# Fitting a nanobody to a bacterial BON domain protein

The surface this nanobody covers is a patchwork of helix, loop and a little strand, with charged side chains lying close to hydrophobic ones. It belongs to a bacterial BON domain-containing protein, and the sequence used here may be just one domain of it.

Target: MAGPIDLEVNRQVRKILIRHWIDLGRVLFRSVQGSVTVRGTLERIAGVSEPLTPTIVATIFFELKRAPDVRRLTVDLTNWKEEAGNWKRVEASDITPAAPPSTGVGGTYRIADSTP

Starting nanobody: QVQLQESGGGLVEAGGSLRLSCLGSGLISSLDLVGWFRQAPGKEREFVASILIEDDDTNYADSVKGRFTISRDNAKNTVYLQMSSLKPEDTAVYYCAGARSGSAAVWGQGTQVTVSS

This is the structural model for those sequences.
Amino acid sequence: MAGPIDLEVNRQVRKILIRHWIDLGRVLFRSVQGSVTVRGTLERIAGVSEPLTPTIVATIFFELKRAPDVRRLTVDLTNWKEEAGNWKRVEASDITPAAPPSTGVGGTYRIADSTP
Amino acid sequence: QVQLQESGGGLVEAGGSLRLSCLGSGLISSLDLVGWFRQAPGKEREFVASILIEDDDTNYADSVKGRFTISRDNAKNTVYLQMSSLKPEDTAVYYCAGARSGSAAVWGQGTQVTVSS
Repeated sequence: MAGPIDLEVNRQVRKILIRHWIDLGRVLFRSVQGSVTVRGTLERIAGVSEPLTPTIVATIFFELKRAPDVRRLTVDLTNWKEEAGNWKRVEASDITPAAPPSTGVGGTYRIADSTP
Repeated sequence: QVQLQESGGGLVEAGGSLRLSCLGSGLISSLDLVGWFRQAPGKEREFVASILIEDDDTNYADSVKGRFTISRDNAKNTVYLQMSSLKPEDTAVYYCAGARSGSAAVWGQGTQVTVSS
């Protein structure tokens, strides 16, 4: 059940995402007793040509984890995965079966290996 | 619908100062966030600074912290970027951008800033 603390947590999550120019129409987030879930597609607002890099994505979720009253962060994105603390963009054509999302910080989905 | 127009760019010597303006043709206070990006020749467009309209909370790229200040004047419907201690690497086209949850970003056309040694 969501409570009063979750309203403030949701507001802070929204602020963090929008200050990084994230399209809030494509991402879904919710806090329940300080357990935050973030799902959907993490992309910049249309027209922002600066790309989301693994470093920026890592910064976003680091900030979310440190936000007041956030007790747990679960990330299940269609276009990003966390692997051993590193974020990688999921290519639409390179989807493979993946391990379940990792506990605590983010989900990990196995995508075809490629070197940047 | 807000439209944005930058002004105030130009040529300035290293160590100098310049103030960019971003004027809205609709209320900037209807946006959630206004910010500045820049693009130098041969480089990707990068974030410079932003201001949240709700509470004027500001954010800066590390490369400009302590030298640039973003602010707004609600009466003039304008967001400013005060640039100080300018360096040649600050040379770029500077773009004003506005964002509102659920809407595409709005962009100005850009203003050229050239910092000479």

Residues are numbered sequentially along each chain, not by an antibody scheme. All structures and binding outcomes came from computer prediction, and none was measured in a lab.

At the start, the binder's Leu33, Phe37, Ser50, Ala97 and Ala99 gathered around the target's Trp21. The binder's Asp32 and Asp55 formed salt bridges with the target's Arg14 and Lys15, respectively, while its Ala105 and Trp107 lay against the target loop running from Ile45 to Val48. Each trial changed the best design so far, called the parent.

## 1. Ala99Val

Ala99Val, in CDR3, ranked level with the parent and was not kept. Alanine had rested against the target's Ile18 and Trp21. Valine stayed on Trp21 but reached Ile45 in place of Ile18, so the extra bulk apparently just traded one hydrophobic neighbor for another.

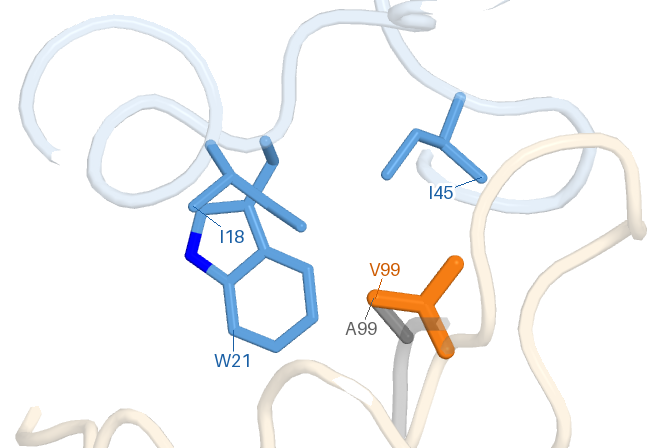
Ala99Val near the target's Ile18, Trp21 and Ile45, with the old side chain in gray, the new one in orange and target residues in blue. Each close-up shows one of several predicted models, with close polar atoms joined by dashes; the text goes by what most predictions agree on, which may be fewer bonds.

## 2. Gly35Ser/Asp55Asn

Gly35Ser/Asp55Asn came out far behind in the prediction, with no reliable placement on the target. In the parent, Gly35 of CDR1 grazed the target's Trp21, and Asp55 of CDR2 paired with its Lys15. Serine may have crowded the tryptophan, and asparagine lacks the charge for a salt bridge. Either could have been responsible.

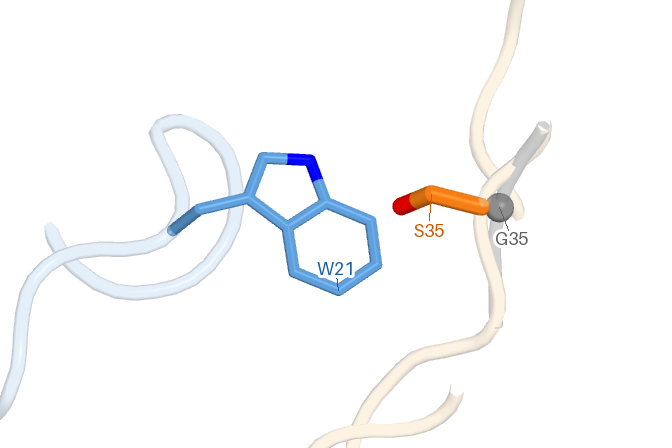
Gly35Ser beside the target's Trp21, with the variant laid onto the parent's pose.

## 3. Gly35Asp/Ser103Pro

With Gly35Asp/Ser103Pro, the design ranked far lower, and its position on the target was uncertain. Aspartate put a charge where glycine had skimmed the target's Trp21, which could be costly beside a nonpolar ring. The binder's Ser103 had made no consistent contact, but proline restricts the backbone and might have reshaped CDR3.

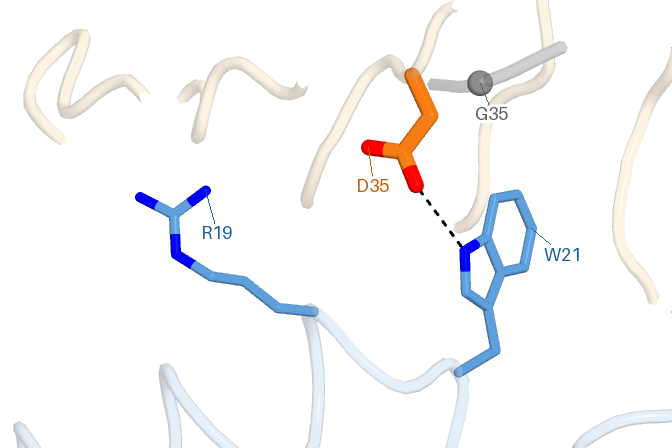
Gly35Asp with the target's Arg19 and Trp21.

## 4. Asn59Glu

Asn59Glu made no real difference to the ranking, and the parent stayed. This CDR2 position only brushed the target's Arg19, before and after. Glutamate can pair with arginine, but no salt bridge appeared, a reminder that a nearby opposite charge also needs the right geometry.

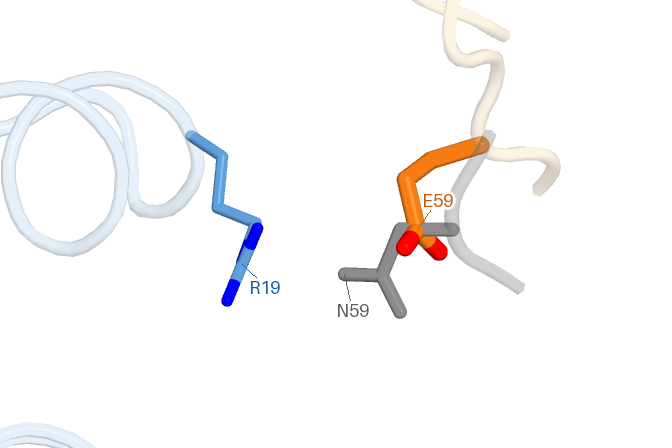
Asn59Glu next to the target's Arg19.

## 5. Asn59Gln/Gly98His/Ala99Trp

Asn59Gln/Gly98His/Ala99Trp was predicted to bind far worse, and no trustworthy pose emerged. In the parent, Asn59 had lightly met the target's Arg19, Gly98 had no regular partner, and Ala99 sat on the target's Ile18 and Trp21. Two bulky rings side by side in CDR3 may have been too much, though there were no new contacts to confirm it.

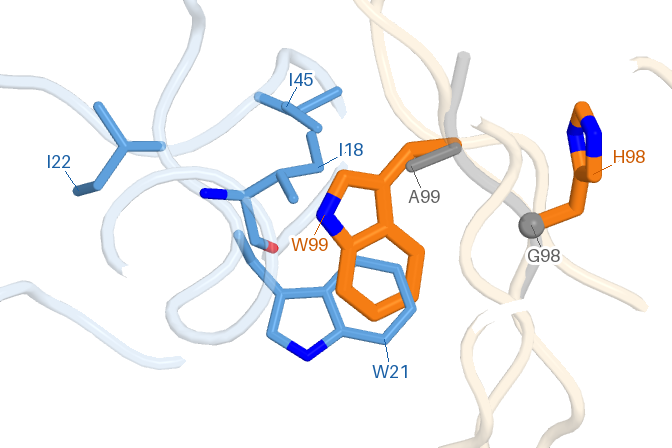
Gly98His and Ala99Trp with the target's Ile18, Trp21, Ile22 and Ile45, the variant laid onto the parent's pose.

## 6. Gly102Tyr

Gly102Tyr ranked higher and became the parent. Glycine had made no lasting contact, whereas tyrosine lay against the target's Leu24 and Gly25. A flat ring suits such a spot, since leucine offers a hydrophobic surface and glycine leaves the backbone accessible, and this added coverage probably explains the gain.

Elsewhere, the binder's Phe37 picked up the target's Glu50 and its Ala104 met Ala46. The binder's Ala99 also took over from Ala105 against the target's Ile45.

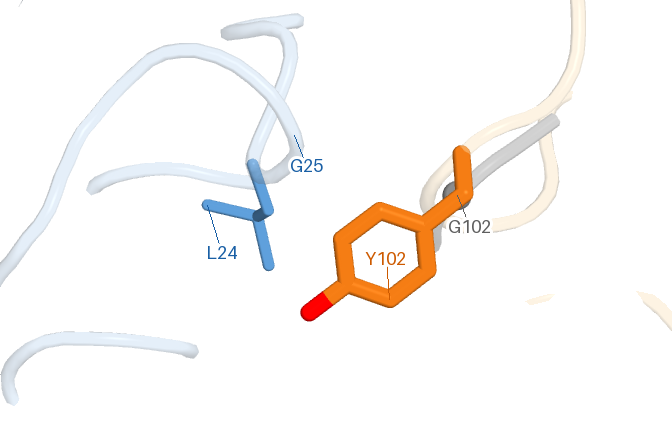
Gly102Tyr with the target's Leu24 and Gly25.

## 7. Asp32Met/Ser103Tyr/Ala105Tyr

The combination Asp32Met/Ser103Tyr/Ala105Tyr came out behind in the prediction. Methionine touched the target's Arg14 and Ile18 but could not keep the Arg14 salt bridge. Tyr103 reached the target's Gly25. Tyr105 exchanged a backbone hydrogen bond with the target's Ala46 for bonds to the backbone of Ile22 and Leu24, and leaned on Asp23 and Ile45.

The binder shifted, however, taking its Ala99 off the target's Trp21 and bringing its Glu46 near the target's like-charged Glu50. The new contacts seemingly did not cover these costs.

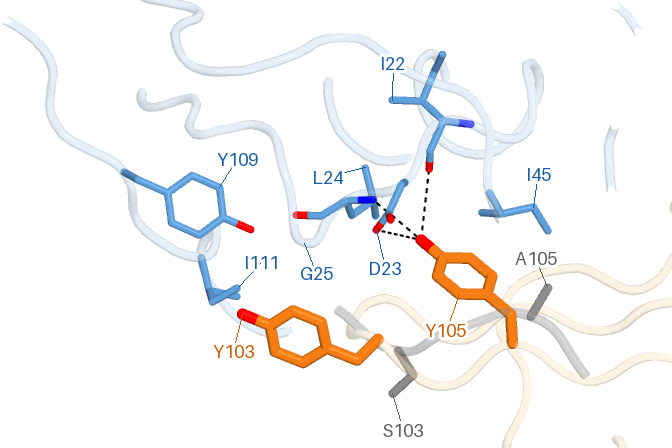
Ser103Tyr and Ala105Tyr near the target's Ile22, Asp23, Leu24, Gly25 and Ile45, with the parent laid onto the variant's pose.

## 8. Tyr102Phe

Tyr102Phe was predicted to bind worse. With only the hydroxyl removed, the ring went from resting on the target's Leu24 and Gly25 to scarcely reaching them. The binder's Ala99 and Ala104 also let go of the target's Ile45 and Ala46. The hydroxyl may help seat the ring, although no hydrogen bond was seen to account for that.

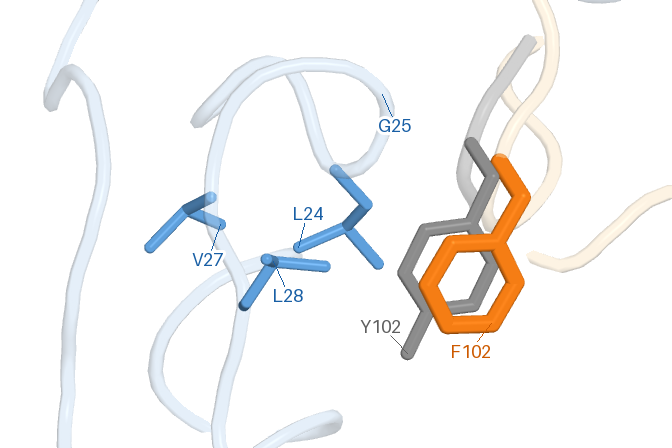
Tyr102Phe with the target's Leu24, Gly25, Val27 and Leu28, the parent laid onto the variant's pose.

## 9. Asp55Asn/Asp57Pro

Asp55Asn/Asp57Pro fell far down the ranking. These CDR2 aspartates had formed salt bridges with the target's Lys15 and Arg19, respectively. Asparagine only grazed Lys15, proline had no steady partner, and the binder's Leu52 came off Lys15 as well. Removing two acids opposite a basic helix is a likely cause, though proline may also have distorted the loop.

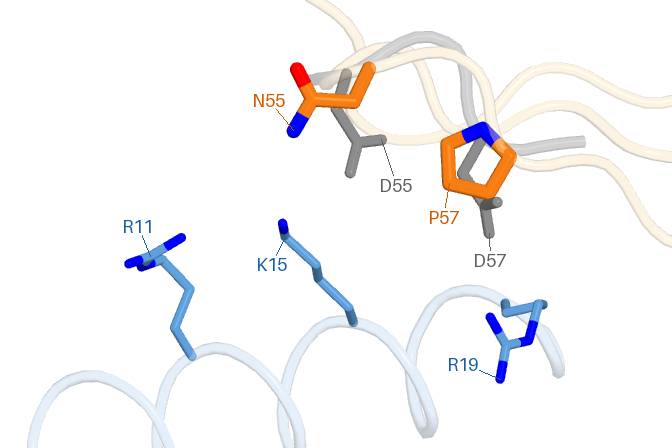
Asp55Asn and Asp57Pro facing the target's Arg11, Lys15 and Arg19.

## 10. Leu33Met/Glu54Leu

The prediction put Leu33Met/Glu54Leu far behind the parent. Methionine kept leucine's contacts with the target's Ile18 and Trp21, while position 54 went from brushing the target's Arg14 to brushing its Arg11. Farther away, the binder lost contacts between its framework and the target's Glu50, and between its Asn59 and the target's Arg19. Losing an acid near two arginines may have hurt, but the local contacts do not explain so large a drop.

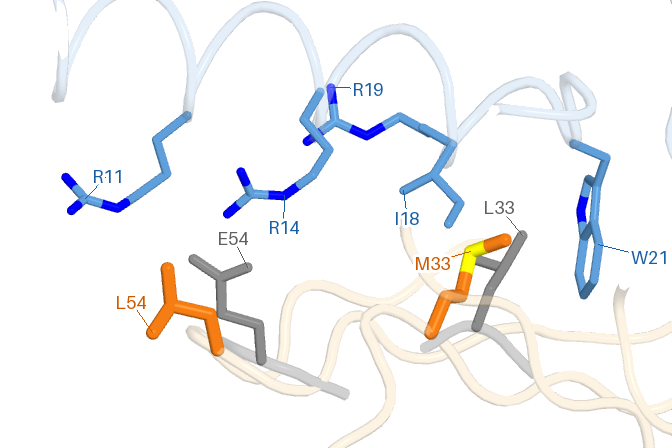
Leu33Met and Glu54Leu with the target's Arg11, Arg14, Ile18, Arg19 and Trp21.

## 11. Leu33Ala/Ser50Asp

Leu33Ala/Ser50Asp came out ahead in the prediction and was carried forward. Alanine gave up the target's Ile18 but stayed on Trp21. Serine at 50 had merely rested against that tryptophan, and aspartate added both a hydrogen bond to it and a salt bridge with the target's Arg19. The binder's Leu52 and Asp57 made new contacts with Arg19 too.

A short acid can serve both an arginine and the NH of a tryptophan ring, making Asp50 the plausible contributor, but neither change was tested alone.

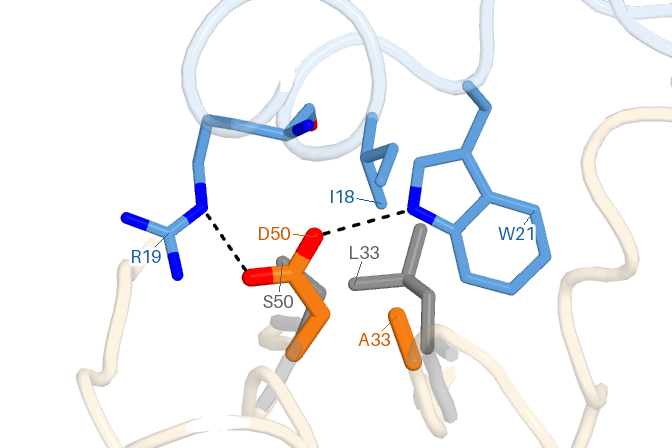
Leu33Ala and Ser50Asp beside the target's Ile18, Arg19 and Trp21.

## 12. Asp32Ser/Leu52Val

Asp32Ser/Leu52Val ranked lower than the new parent. Serine kept a contact with the target's Ile18 but lost the salt bridge to Arg14. Leucine had lain against the target's Lys15 and Arg19, and the shorter valine only skimmed them and Ile18. Both changes loosened contact with the same helix, so either could have contributed.

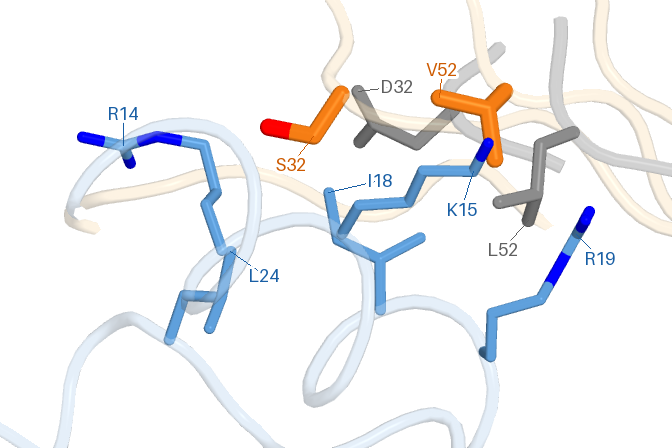
Asp32Ser and Leu52Val with the target's Arg14, Lys15, Ile18, Arg19 and Leu24.

## 13. Ala99Tyr/Ser101Ala

Ala99Tyr/Ser101Ala was predicted to bind better, and both changes passed into the parent. Ala99 had been touching only the target's Trp21. Tyrosine spanned Ile18, Trp21 and Ile45 and hydrogen-bonded to the backbone of Ile22. The binder's Ala101 stayed against the target's Leu24, though without the backbone hydrogen bond seen with serine.

A ring with a polar tip suits a hydrophobic patch bordered by exposed backbone, and it reached both isoleucines where valine had managed one. That suggests a role for Tyr99, without separating it from Ala101.

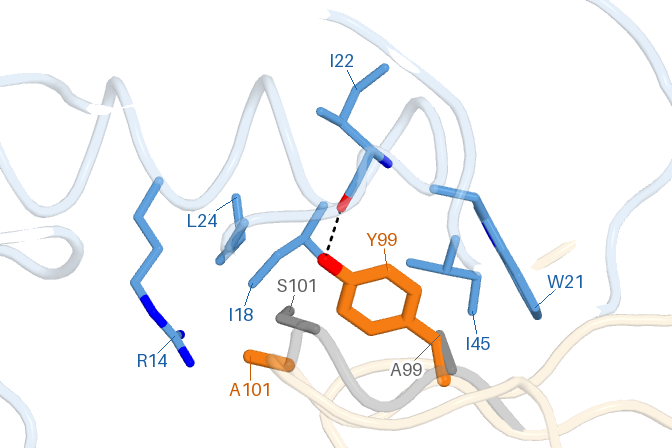
Ala99Tyr and Ser101Ala near the target's Ile18, Trp21, Ile22, Leu24 and Ile45, with the parent laid onto the variant's pose.

## 14. Asp55Pro/Tyr99Met/Ala105Tyr

Asp55Pro/Tyr99Met/Ala105Tyr finished behind in the prediction. Proline dropped the salt bridge to the target's Lys15. Methionine kept tyrosine's hydrophobic partners and added the target's Leu24, but lost the hydrogen bond to Ile22. Tyr105 lay on the target's Ile45 and Ala46, no longer on Gly47.

The pose also moved, breaking the salt bridge from the binder's Asp32 to the target's Arg14 and pulling Ala101 and Tyr102 off the target's Leu24. Hydrophobic contact apparently could not make up for the lost polar anchors.

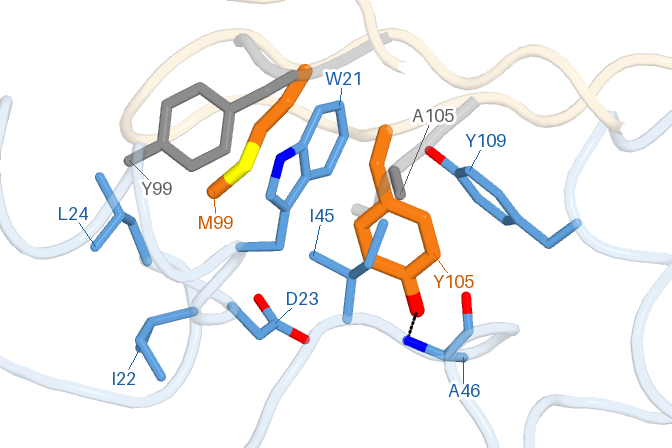
Tyr99Met and Ala105Tyr near the target's Trp21, Ile22, Leu24, Ile45 and Ala46, with the parent laid onto the variant's pose.

## 15. Leu52Ala

On its own, Leu52Ala ranked far lower. Leucine had covered the target's Lys15 and Arg19, while alanine held on to neither. The binder also lost Ala33's contact with the target's Trp21 and Asp57's backbone hydrogen bond with Arg19. Lysine and arginine have long hydrocarbon stems beneath their charges, and position 52 seems to need enough bulk to lie across them.

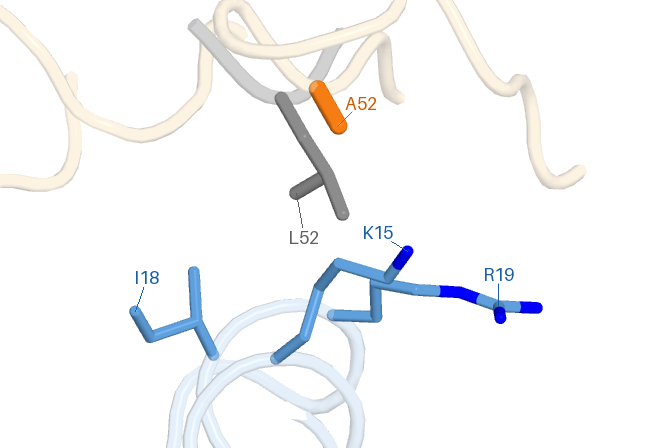
Leu52Ala opposite the target's Lys15, Ile18 and Arg19.

## 16. Asp50Tyr

The single change Asp50Tyr was predicted to bind far worse. The salt bridge to the target's Arg19 and the hydrogen bond to Trp21 both vanished, and the ring met Ile18 and Ile45 in a shifted pose. The binder's Ala33 left the target's Trp21, and its Leu52 left Arg19. This site appears to favor a small polar residue, though lost charge and added bulk could both have mattered.

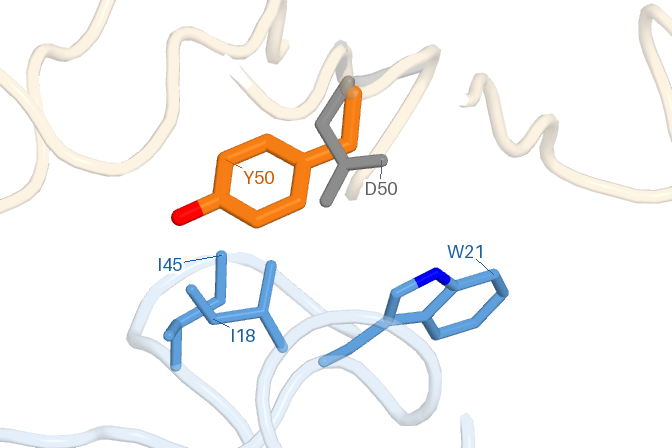
Asp50Tyr with the target's Ile18, Trp21 and Ile45, the parent laid onto the variant's pose.

## 17. Asp50Phe/Tyr102Lys/Ala105Gly

Asp50Phe/Tyr102Lys/Ala105Gly came out far behind in the prediction, with the binder displaced. Phenylalanine touched the target's Ile18 and Arg19 but made neither of aspartate's polar bonds. Lysine kept the target's Gly25 and lost Leu24. Glycine only grazed the target's Ile45 and Ala46, where alanine had packed and made a backbone hydrogen bond. The result echoed trial 16, but all three sites had given something up.

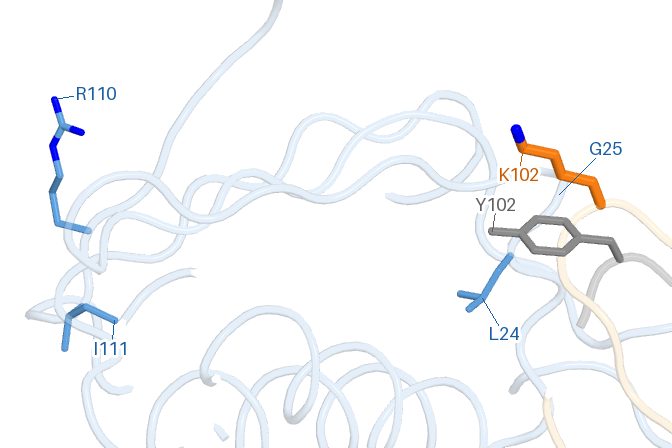
Tyr102Lys with the target's Leu24, Gly25, Arg110 and Ile111.

## 18. Ala33Ile/Leu52Phe/Ile53Leu

Ala33Ile/Leu52Phe/Ile53Leu ranked higher and was adopted as the parent. Isoleucine at 33 touched the target's Ile18 as well as Trp21. Phenylalanine at 52 kept the target's Lys15 and Arg19 and also extended to Ile18. Position 53 had no consistent contact before or after.

The binder's framework gained contacts with the target's Val48 and Ser49, while CDR3 lost some with Ala46 and Gly47. Fuller hydrophobic cover around the target's Ile18 is a reasonable explanation, with the credit belonging to the set.

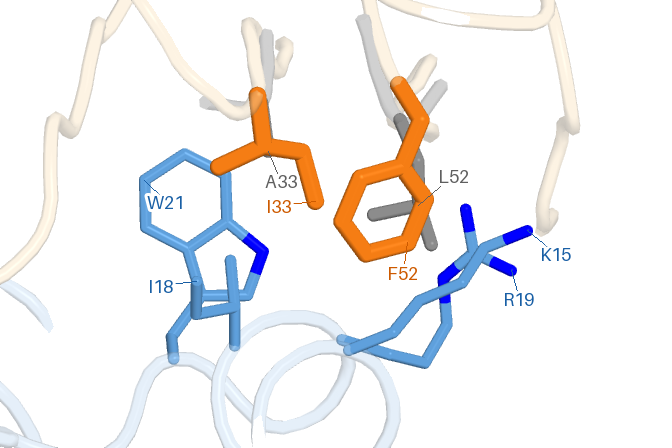
Ala33Ile and Leu52Phe with the target's Lys15, Ile18, Arg19 and Trp21.

## 19. Gly35Val/Thr58Glu

Gly35Val/Thr58Glu was predicted to bind far worse. Like the residues they replaced, valine just brushed the target's Trp21 and glutamate its Arg19. Yet the pose shifted, taking the binder's Ile33 off the target's Trp21 and its Phe37 off Val48. All three replacements of Gly35 came with large drops, hinting that the tryptophan needs that space, although each had a second change alongside.

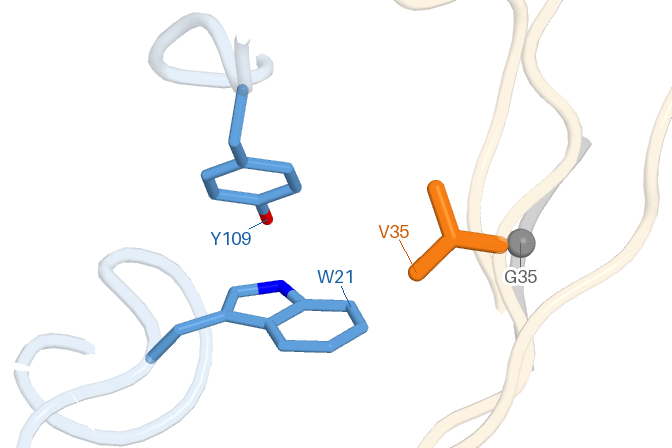
Gly35Val with the target's Trp21 and Tyr109, the parent laid onto the variant's pose.

## What this target wants from a binder

The best design came from trial 18. It ranked far above the start, with a confidently predicted interface, and differed from it by Leu33Ile/Ser50Asp/Leu52Phe/Ile53Leu/Ala99Tyr/Ser101Ala/Gly102Tyr.

Final nanobody: QVQLQESGGGLVEAGGSLRLSCLGSGLISSLDIVGWFRQAPGKEREFVADIFLEDDDTNYADSVKGRFTISRDNAKNTVYLQMSSLKPEDTAVYYCAGYRAYSAAVWGQGTQVTVSS

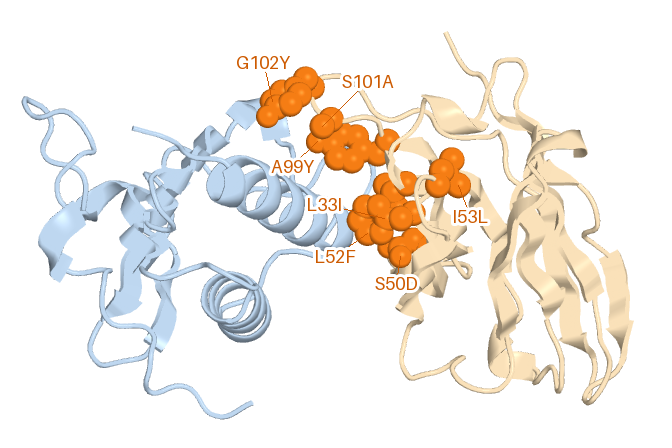
The final complex, with the target in pale blue, the binder in pale orange and side chains that differ from the start as orange spheres.

The predictions favor a close hydrophobic fit around the target's Ile18 and Trp21. The binder's Ile33 and Tyr99 covered both, with Phe37 and Ala97 also against the tryptophan and Tyr99 bonding to nearby target backbone. At the binder's position 102, tyrosine over the target's Leu24 and Gly25 ranked above both glycine and phenylalanine.

Facing the basic helix, the predictions favor acids: the binder's Asp32 for the target's Arg14, Asp55 and Asp57 for Lys15, and Asp50 and Asp57 for Arg19. Among these, the binder's position 52 needs a large hydrophobic side chain, such as leucine or phenylalanine.

The clearest things to avoid are a ring at the binder's position 50 and a small residue at 52. On less direct evidence, from combined changes, the predictions also disfavor replacing the binder's Gly35, removing its Asp32, Asp55 or Asp57, and putting tyrosine at its position 105, where both attempts came with a shifted pose.